# Editing a nanobody against a LAGLIDADG homing endonuclease

The starting design is a 124-residue nanobody set against the strands and loops of a LAGLIDADG homing endonuclease domain-containing protein from the Patescibacteria group.

Target: MIHRIMVGHMLGDGHIAKVYRGNSYFVVHRKAKHHEYNLWTKNVLLDNGFIVSDNYPKIGQSYGSNNFPSSYLRTGRGKFWSEQRLLWYRNGQKILPRKYIEKNFDNLSFLLWFLDDGDSNGRISTDSFLRNDVIFLRDFINQKYGIRFNIQHQHNRPQHNILKCPKKKRNKLSAIFQSPSISIPCMSYKLNWT

Starting nanobody: QVQLQESGGGLVQPGGSLRLSCAASGRTGSVYAMGWFRQAPGKGREFVASIIVIDGDTDYTDSVKGRFTISRDNAKNTMYLQMNNLKPEDTATYYCARGSPPGDLFLEGYYDHWGQGTQVTVSS

In silico complex, binder last:
């Protein structure tokens, strides 16, 4: 259960923080309007035996601006998070652990990733990924689901790639996202494709 | 654009105290964390302390733990480093820095904005 969740969040907005001394911990820092997504994640973490303090997720203001409220979810420190850190990071940079993704990526992983990085036009932002990793994700999704995403460049950021679902495959993608039977109402707008 | 301005450095005797300030101005956007680094002559810039803005969680390098305290005043957009029981090996230029999104707060490369530095000299 937890590994499919990790794939979804770590492809998306999830982060594993390394401290100067001690075990790592898991973090999600979202816009305050997405607070219900952090509550959903907290409950999954608790159900899987992970420590999350009662005062998380926390809504607060960003330093130097009162107009950017955020929701901040944080776990307790633990060996599991330190092990996940070794998979997802090299030299302080997030990487894609391809074998781990191939083993654990499923419909729930895909939905969680899309809720973070997707939009209402069937696009998935991959700004932080190397091009070879974007190609890997495209090819893996095609092999697993029979959906070949197009790799496109953002017009005003030509070094940034995006994955776009072909229009004729969007019903199939929608069925994949409905399969986990979960509801995160604050994120439903991302699934209303035009 | 954001600008960071350090102040409060100076010359102090061993065992003395200083309080450094880091004032932020301009458009800051969303900030996840702030940090203090120091650089002694002929050495690289090293991590001193960090604070996560939203929850106030702090971290310190071993050599300053128990002597230095990082804190912030949200109303004034100002971060502080209280330095007690100063030692000659604390002599350095001290820099404040900020970063977003979440990342490794002890790494220099995480931070995207830096102050100009303030000199701290501990003379025996």
């Amino acid at each position: 259960m937890i590994h499919r969740i990790m794939v979804g969040h770590m492809l998306g907005d999830g982060h594993i923080a390394k401290v100067y001394r001690g075990n790592s911990y898991f973090v999600v820092h979202r816009k305050a309007k997405h607070h219900e997504y952090n509550l959903w994640t907290k409950n999954v973490l608790l159900d899987n035996g992970f420590i999350v303090s009662d005062n998380y997720p926390k809504i607060g203001q960003s330093y130097g601006s009162n107009n950017f409220p955020s929701s901040y979810l944080r776990t307790g420190r633990g060996k599991f998070w330190s092990e996940q850190r070794l998979l997802w990071y090299r030299n302080g940079q997030k990487i894609l652990p391809r074998k781990y993704i191939e083993k654990n990526f499923d419909n729930l992983s895909f939905l969680l990733w899309f809720l973070d990085d997707g939009d209402s036009n069937g696009r998935i932002s991959t700004d932080s990924f190397l091009r070879n990793d974007v190609i890997f994700l495209r090819d893996f999704i095609n092999q697993k689901y029979g959906i070949r995403f197009n790799i496109q460049h953002q017009h005003n950021r030509p070094q940034h790639n995006i994955l776009k679902c072909p229009k004729k495959k969007r019903n199939k993608l929608s069925a994949i996202f409905q399969s986990p039977s979960i509801s995160i109402p604050c994120m439903s707008y991302k699934l209303n494709w035009t | 654009q954001v600008q960071l301005q350090e102040s409060g450095g100076g010359l102090v005797q061993p065992g003395g105290s200083l309080r450094l300030s880091c004032a932020a101005s301009g458009r800051t956007g969303s900030v996840y964390a702030m940090g203090w680094f120091r650089q002694a002559p002929g050495k690289g810039r090293e991590f001193v302390a960090s604070i996560i803005v939203i929850d106030g969680d702090t971290d310190y390098t071993d050599s300053v733990k128990g002597r230095f305290t990082i804190s912030r005043d949200n109303a004034k957009n100002t971060m502080y480093l209280q330095m007690n029981n100063l030692k000659p090996e604390d002599t350095a230029t001290y820099y404040c820095a900020r970063g977003s999104p979440p990342g490794d707060l002890f790494l220099e490369g995480y931070y995207d904005h830096w102050g100009q530095g303030t000199q701290v000299t501990v003379s025996s």

CDR1 lies around target Y63, CDR2 covers target Y72 and R74, and CDR3 stretches from target H15 and V27 to the K18–Y20 loop, which the framework also reaches. Numbering is sequential along each chain, not an antibody scheme. All structures are modelled, and each binding change is a computed assessment of the interface, not a measurement.

## I54F

I54F is disfavored by the calculation. In CDR2, I54 rests against target G60 and Y72. The phenylalanine variant cannot be placed reliably, so poor accommodation of the ring is only a guess. The starting sequence remains the working design.

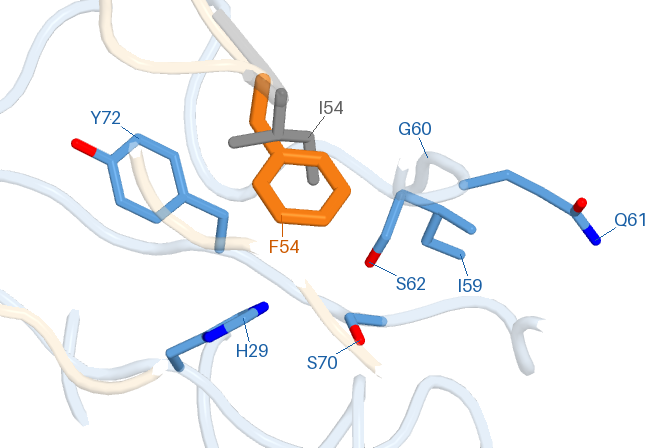
I54F near target G60 and Y72, with the old side chain gray, the new one orange and target residues blue. Dashes in these pictures mark polar contacts in a single prediction; the text counts only contacts that most of the models share.

## S100R+P101A

S100R+P101A is predicted to be helpful and becomes the working design. Neither CDR3 position holds a steady target contact before or after, and binder T28 loses its hydrogen bonds to the backbone of target Y63 and G64. The contacts do not explain the gain, and neither edit can be credited alone.

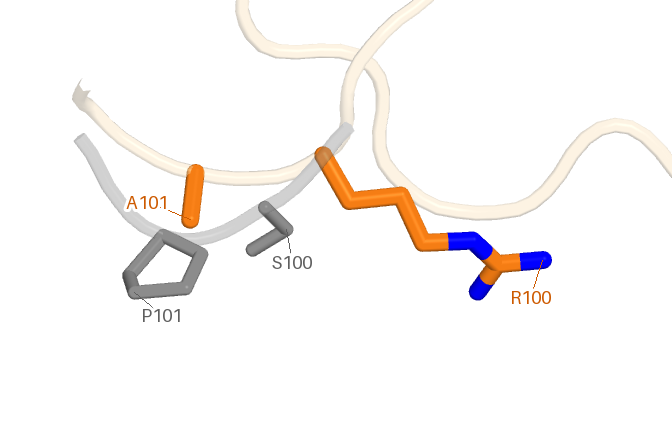
S100R+P101A, with no target residue close enough to draw.

## D104Q

Predicted binding is weaker with D104Q, which is dropped. CDR3's D104 forms a salt bridge with target R85 and a hydrogen bond to the target K18 backbone. Glutamine touches both residues and bonds to the target G92 backbone instead, but a neutral amide probably cannot replace the charge pair.

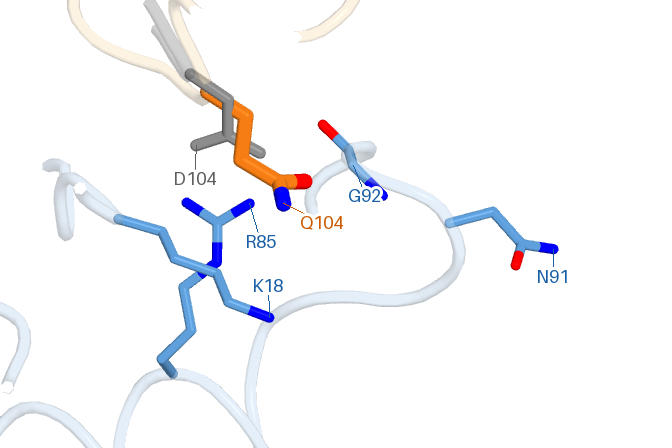
D104Q with target K18, R85 and G92.

## I52V+D55Y

I52V+D55Y is computed to be strongly unfavorable and is discarded. In CDR2, I52 only grazes the target, whereas D55 hydrogen-bonds to target Y56 and pairs with target R74. Losing that carboxylate is a plausible cause, but the edits come together and the variant has no dependable pose.

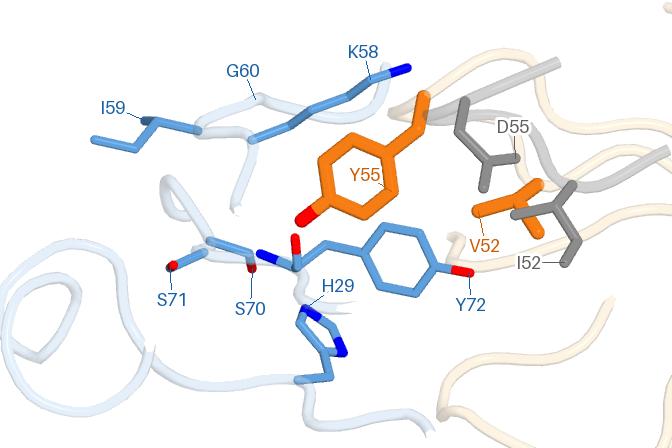
I52V+D55Y near target K58, G60 and Y72.

## I54Y

I54Y is expected to hurt, so isoleucine stays. Tyrosine keeps the contact with target Y72, trades target G60 for Q61 and H29, and hydrogen-bonds to target H29 and S70. Given the phenylalanine result, this site seems to prefer a compact aliphatic group, even when a ring brings new bonds.

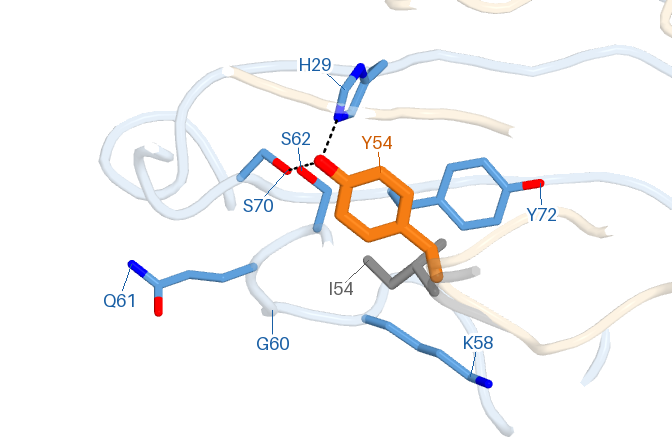
I54Y with target H29, Q61, S70 and Y72.

## G103V

G103V is heavily disfavored by the calculation and is left out. This CDR3 glycine just brushes target A17, and the valine variant gives no trustworthy pose. The loop may need glycine's backbone freedom or small size.

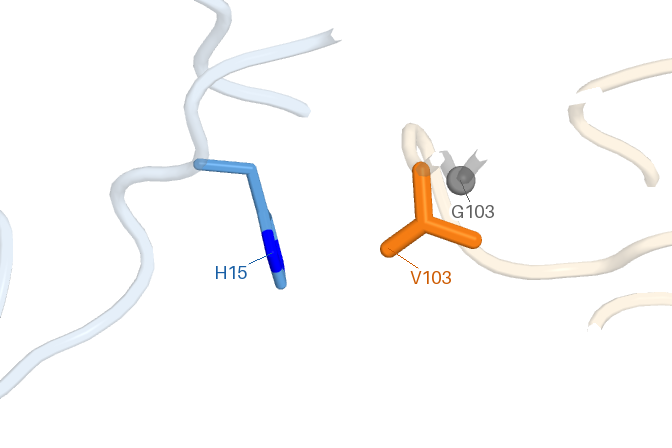
G103V beside target H15.

## V31N

V31N is predicted to be harmless, with no real gain, and is not adopted. CDR1's V31 touches target Y63 and bonds through its backbone to target S62. In a shifted pose, asparagine hydrogen-bonds to target Q61 and S70, while binder Y32 loses target Y72. The gains and losses appear to cancel.

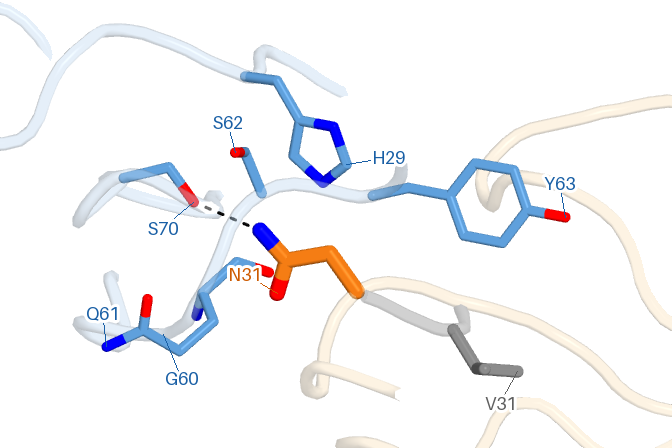
V31N near target Q61, S62 and S70, with the old binder laid onto the new pose.

## P102F

Predicted binding is stronger with P102F, which joins the working design. The CDR3 proline lies against target H15, V27 and H29. Phenylalanine keeps the first two and adds target I16 and A17. Fuller coverage of these strands likely outweighs the loss of binder D104's bond to target K18.

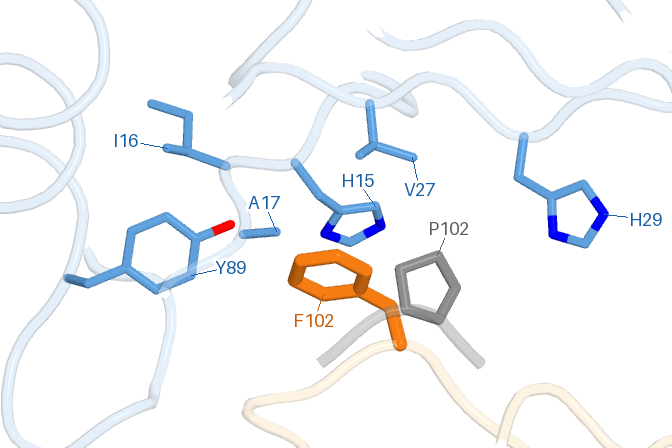
P102F among target H15, I16, A17 and V27.

## G29Y

G29Y is computed to be favorable and is carried forward. The CDR1 glycine hardly reaches the target, while tyrosine lies along target Q61, S62 and Y63. The pose shifts, giving binder S30 hydrogen bonds to the target Q61 backbone and taking binder Y32 off target Y72. The ring's added surface and the reseated loop may both contribute.

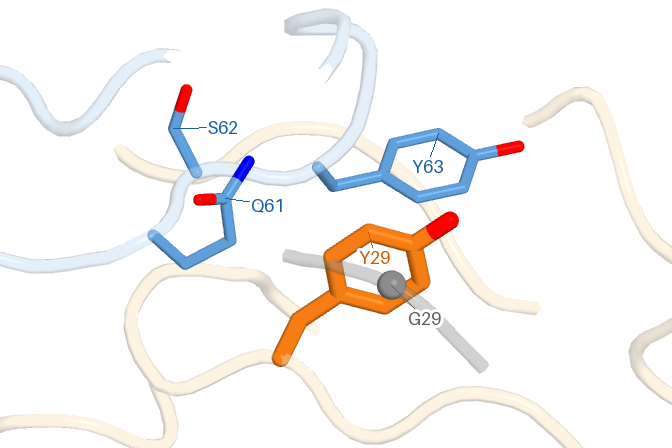
G29Y along target Q61, S62 and Y63, with the old binder laid onto the new pose.

## S30D

The calculation disfavors S30D, and serine is retained. In a shifted pose, aspartate gives up serine's bonds to the target Q61 backbone and only skims target S62–S65. Binder Y29 also loses target S62 and Y63. A small, neutral side chain probably suits this close approach better than a carboxylate.

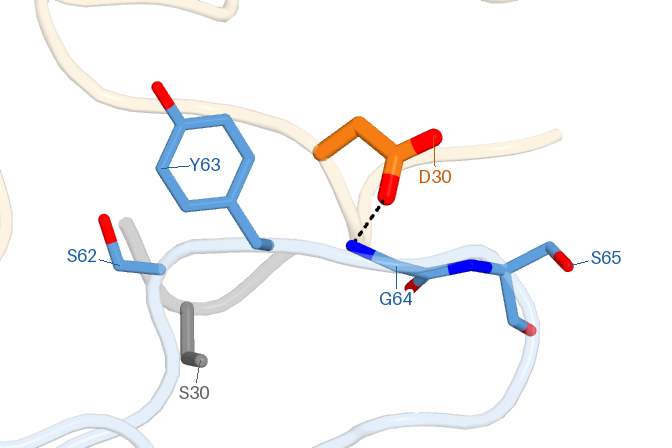
S30D near target S62–S65, with the old binder laid onto the new pose.

## Y32I

Predicted binding is much weaker with Y32I, so it is set aside. Y32 now makes only glancing contact with target Y63. Isoleucine meets target H29, but the pose moves, and binder Y29 and S30 lose contacts along target Q61–Y63. The tyrosine may matter mostly by holding CDR1 in position.

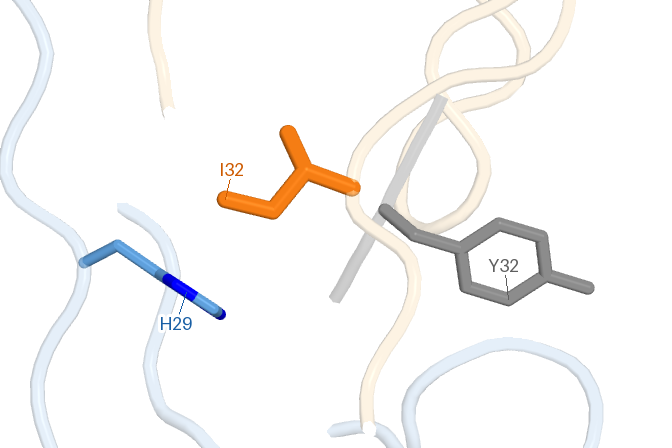
Y32I beside target H29, with the old binder laid onto the new pose.

## D57L

D57L is predicted to be very harmful and is not kept. CDR2's D57 forms salt bridges with target R74 and R77. Leucine touches target Y25 and R74 but offers no charge, likely leaving both arginines less well compensated. Binder F102 also loses contacts with target H15 and Y25.

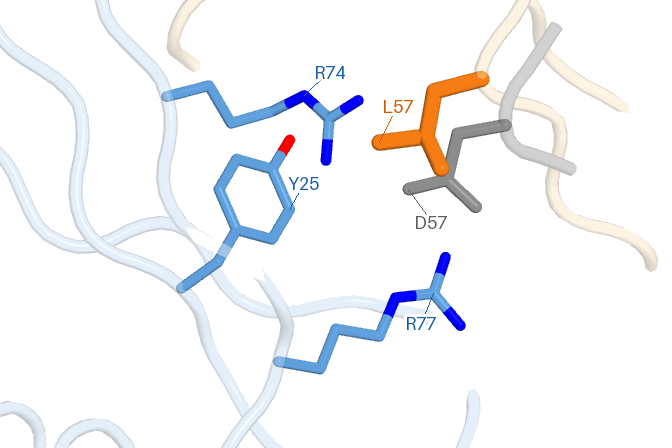
D57L with target Y25, R74 and R77.

## H113Y

H113Y is computed to be about neutral, and the working design is unchanged. Late in CDR3, histidine just reaches target Y63, and tyrosine sits more fully against it. That extra aromatic contact seems to add little.

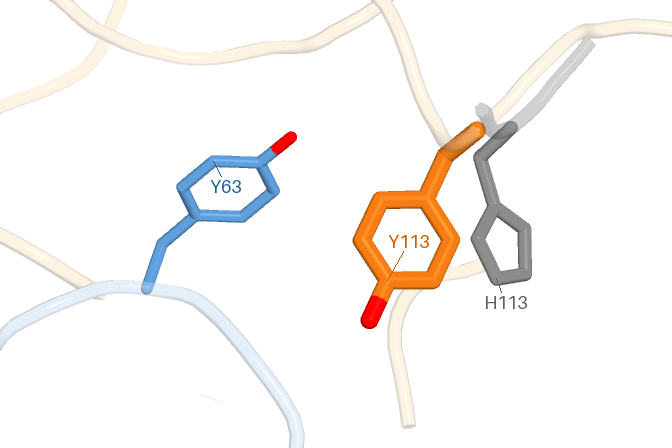
H113Y beside target Y63.

## V31F

V31F is favored by the calculation and enters the working design. By now V31 touches target G60, S62 and Y72, with backbone bonds to target Q61 and Y63. Phenylalanine gives up those bonds but spreads over target K58–Q61 and Y72, and binder S30 settles against target G60 and Q61. Broad nonpolar coverage seems to offer more than asparagine's hydrogen bonds did, though asparagine was tried in an earlier background.

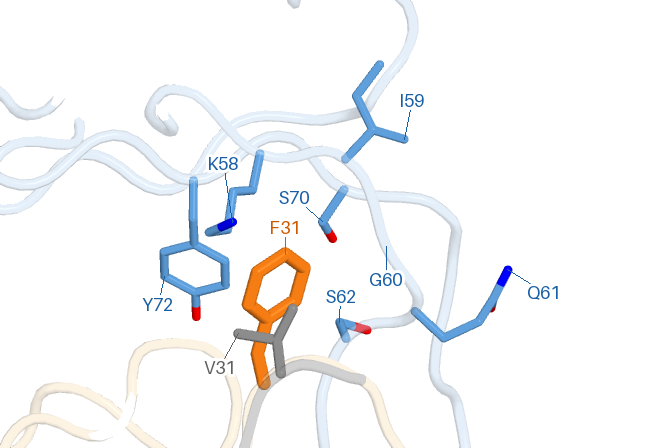
V31F against target K58–Q61 and Y72.

## R100K+D104V

R100K+D104V is expected to hurt badly and is discarded. Binder R100 now leans on target Y63, which lysine scarcely reaches. Valine at 104 still touches target K18 but loses both the backbone bond and the salt bridge to target R85. D104Q makes the lost charge a likely contributor, though this pair cannot separate the effects.

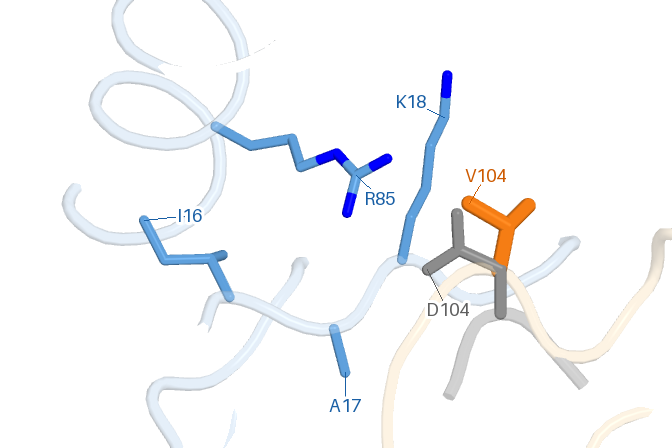
D104V near target K18 and R85.

## D104Y

D104Y is computed to be highly unfavorable, and aspartate stays. No reliable pose emerges, so the tyrosine's contacts are unknown. Like glutamine and valine, it cannot form the salt bridge to target R85, and its bulk may add to the cost.

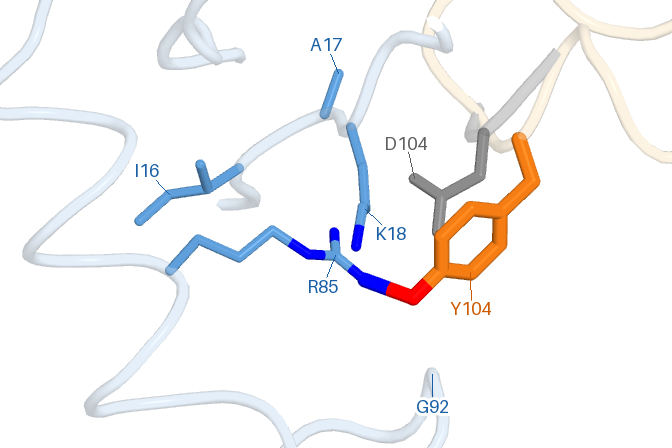
D104Y near target K18, R85 and G92.

## F106T

With F106T, predicted binding is far weaker, and the edit is dropped. CDR3's F106 spans target K18, V19 and Y20, while threonine reaches only the last. Binder D59 also loses its bond to the target R21 backbone. A large hydrophobic face seems necessary to cover this loop.

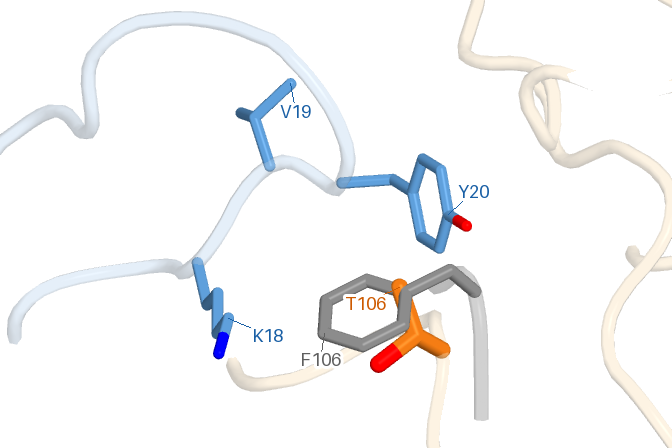
F106T with target K18, V19 and Y20.

## The final design

The best design overall carries G29Y+V31F+S100R+P101A+P102F. Its predicted binding is far stronger than the starting design's, and its interface is modelled with confidence.

Final nanobody: QVQLQESGGGLVQPGGSLRLSCAASGRTYSFYAMGWFRQAPGKGREFVASIIVIDGDTDYTDSVKGRFTISRDNAKNTMYLQMNNLKPEDTATYYCARGRAFGDLFLEGYYDHWGQGTQVTVSS

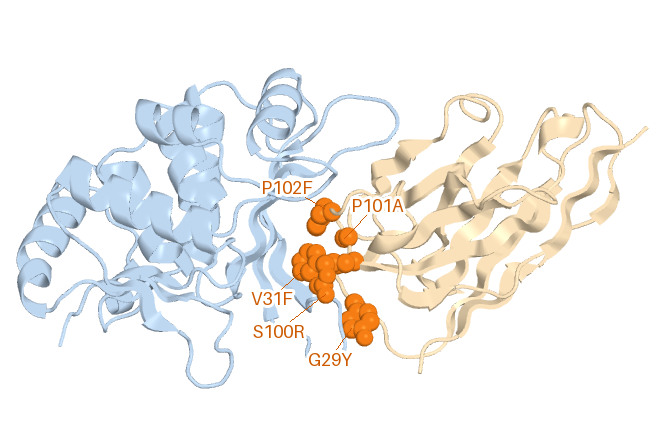
The final complex, with the target pale blue, the binder pale orange and the side chains that differ from the start as orange spheres.

## What this target wants from a binder

The predictions favor carboxylates facing the target's arginines: binder D57 for R74 and R77, and binder D104 for R85. Binder D55 also pairs with target R74, though it is only tested alongside another edit.

They also favor aromatic rings on the target's strands and loops. In the final model, binder Y29 meets target Y63, G64 and N67, and binder F31 covers target K58–Q61 and Y72. Binder F102 has settled among target Y25, V27, Y56, Y72 and R74, while binder F106 covers target K18–Y20. Binder Y32, R100 and D112 gather around target Y63, and framework residues F47, T61 and D62 support the contact with target Y20.

Between these anchors, the predictions prefer serine at binder position 30, isoleucine at 54 and glycine at 103. They argue against removing the paired charges, shrinking binder Y32 or F106, putting a charge at 30, or adding bulk at 54 or 103.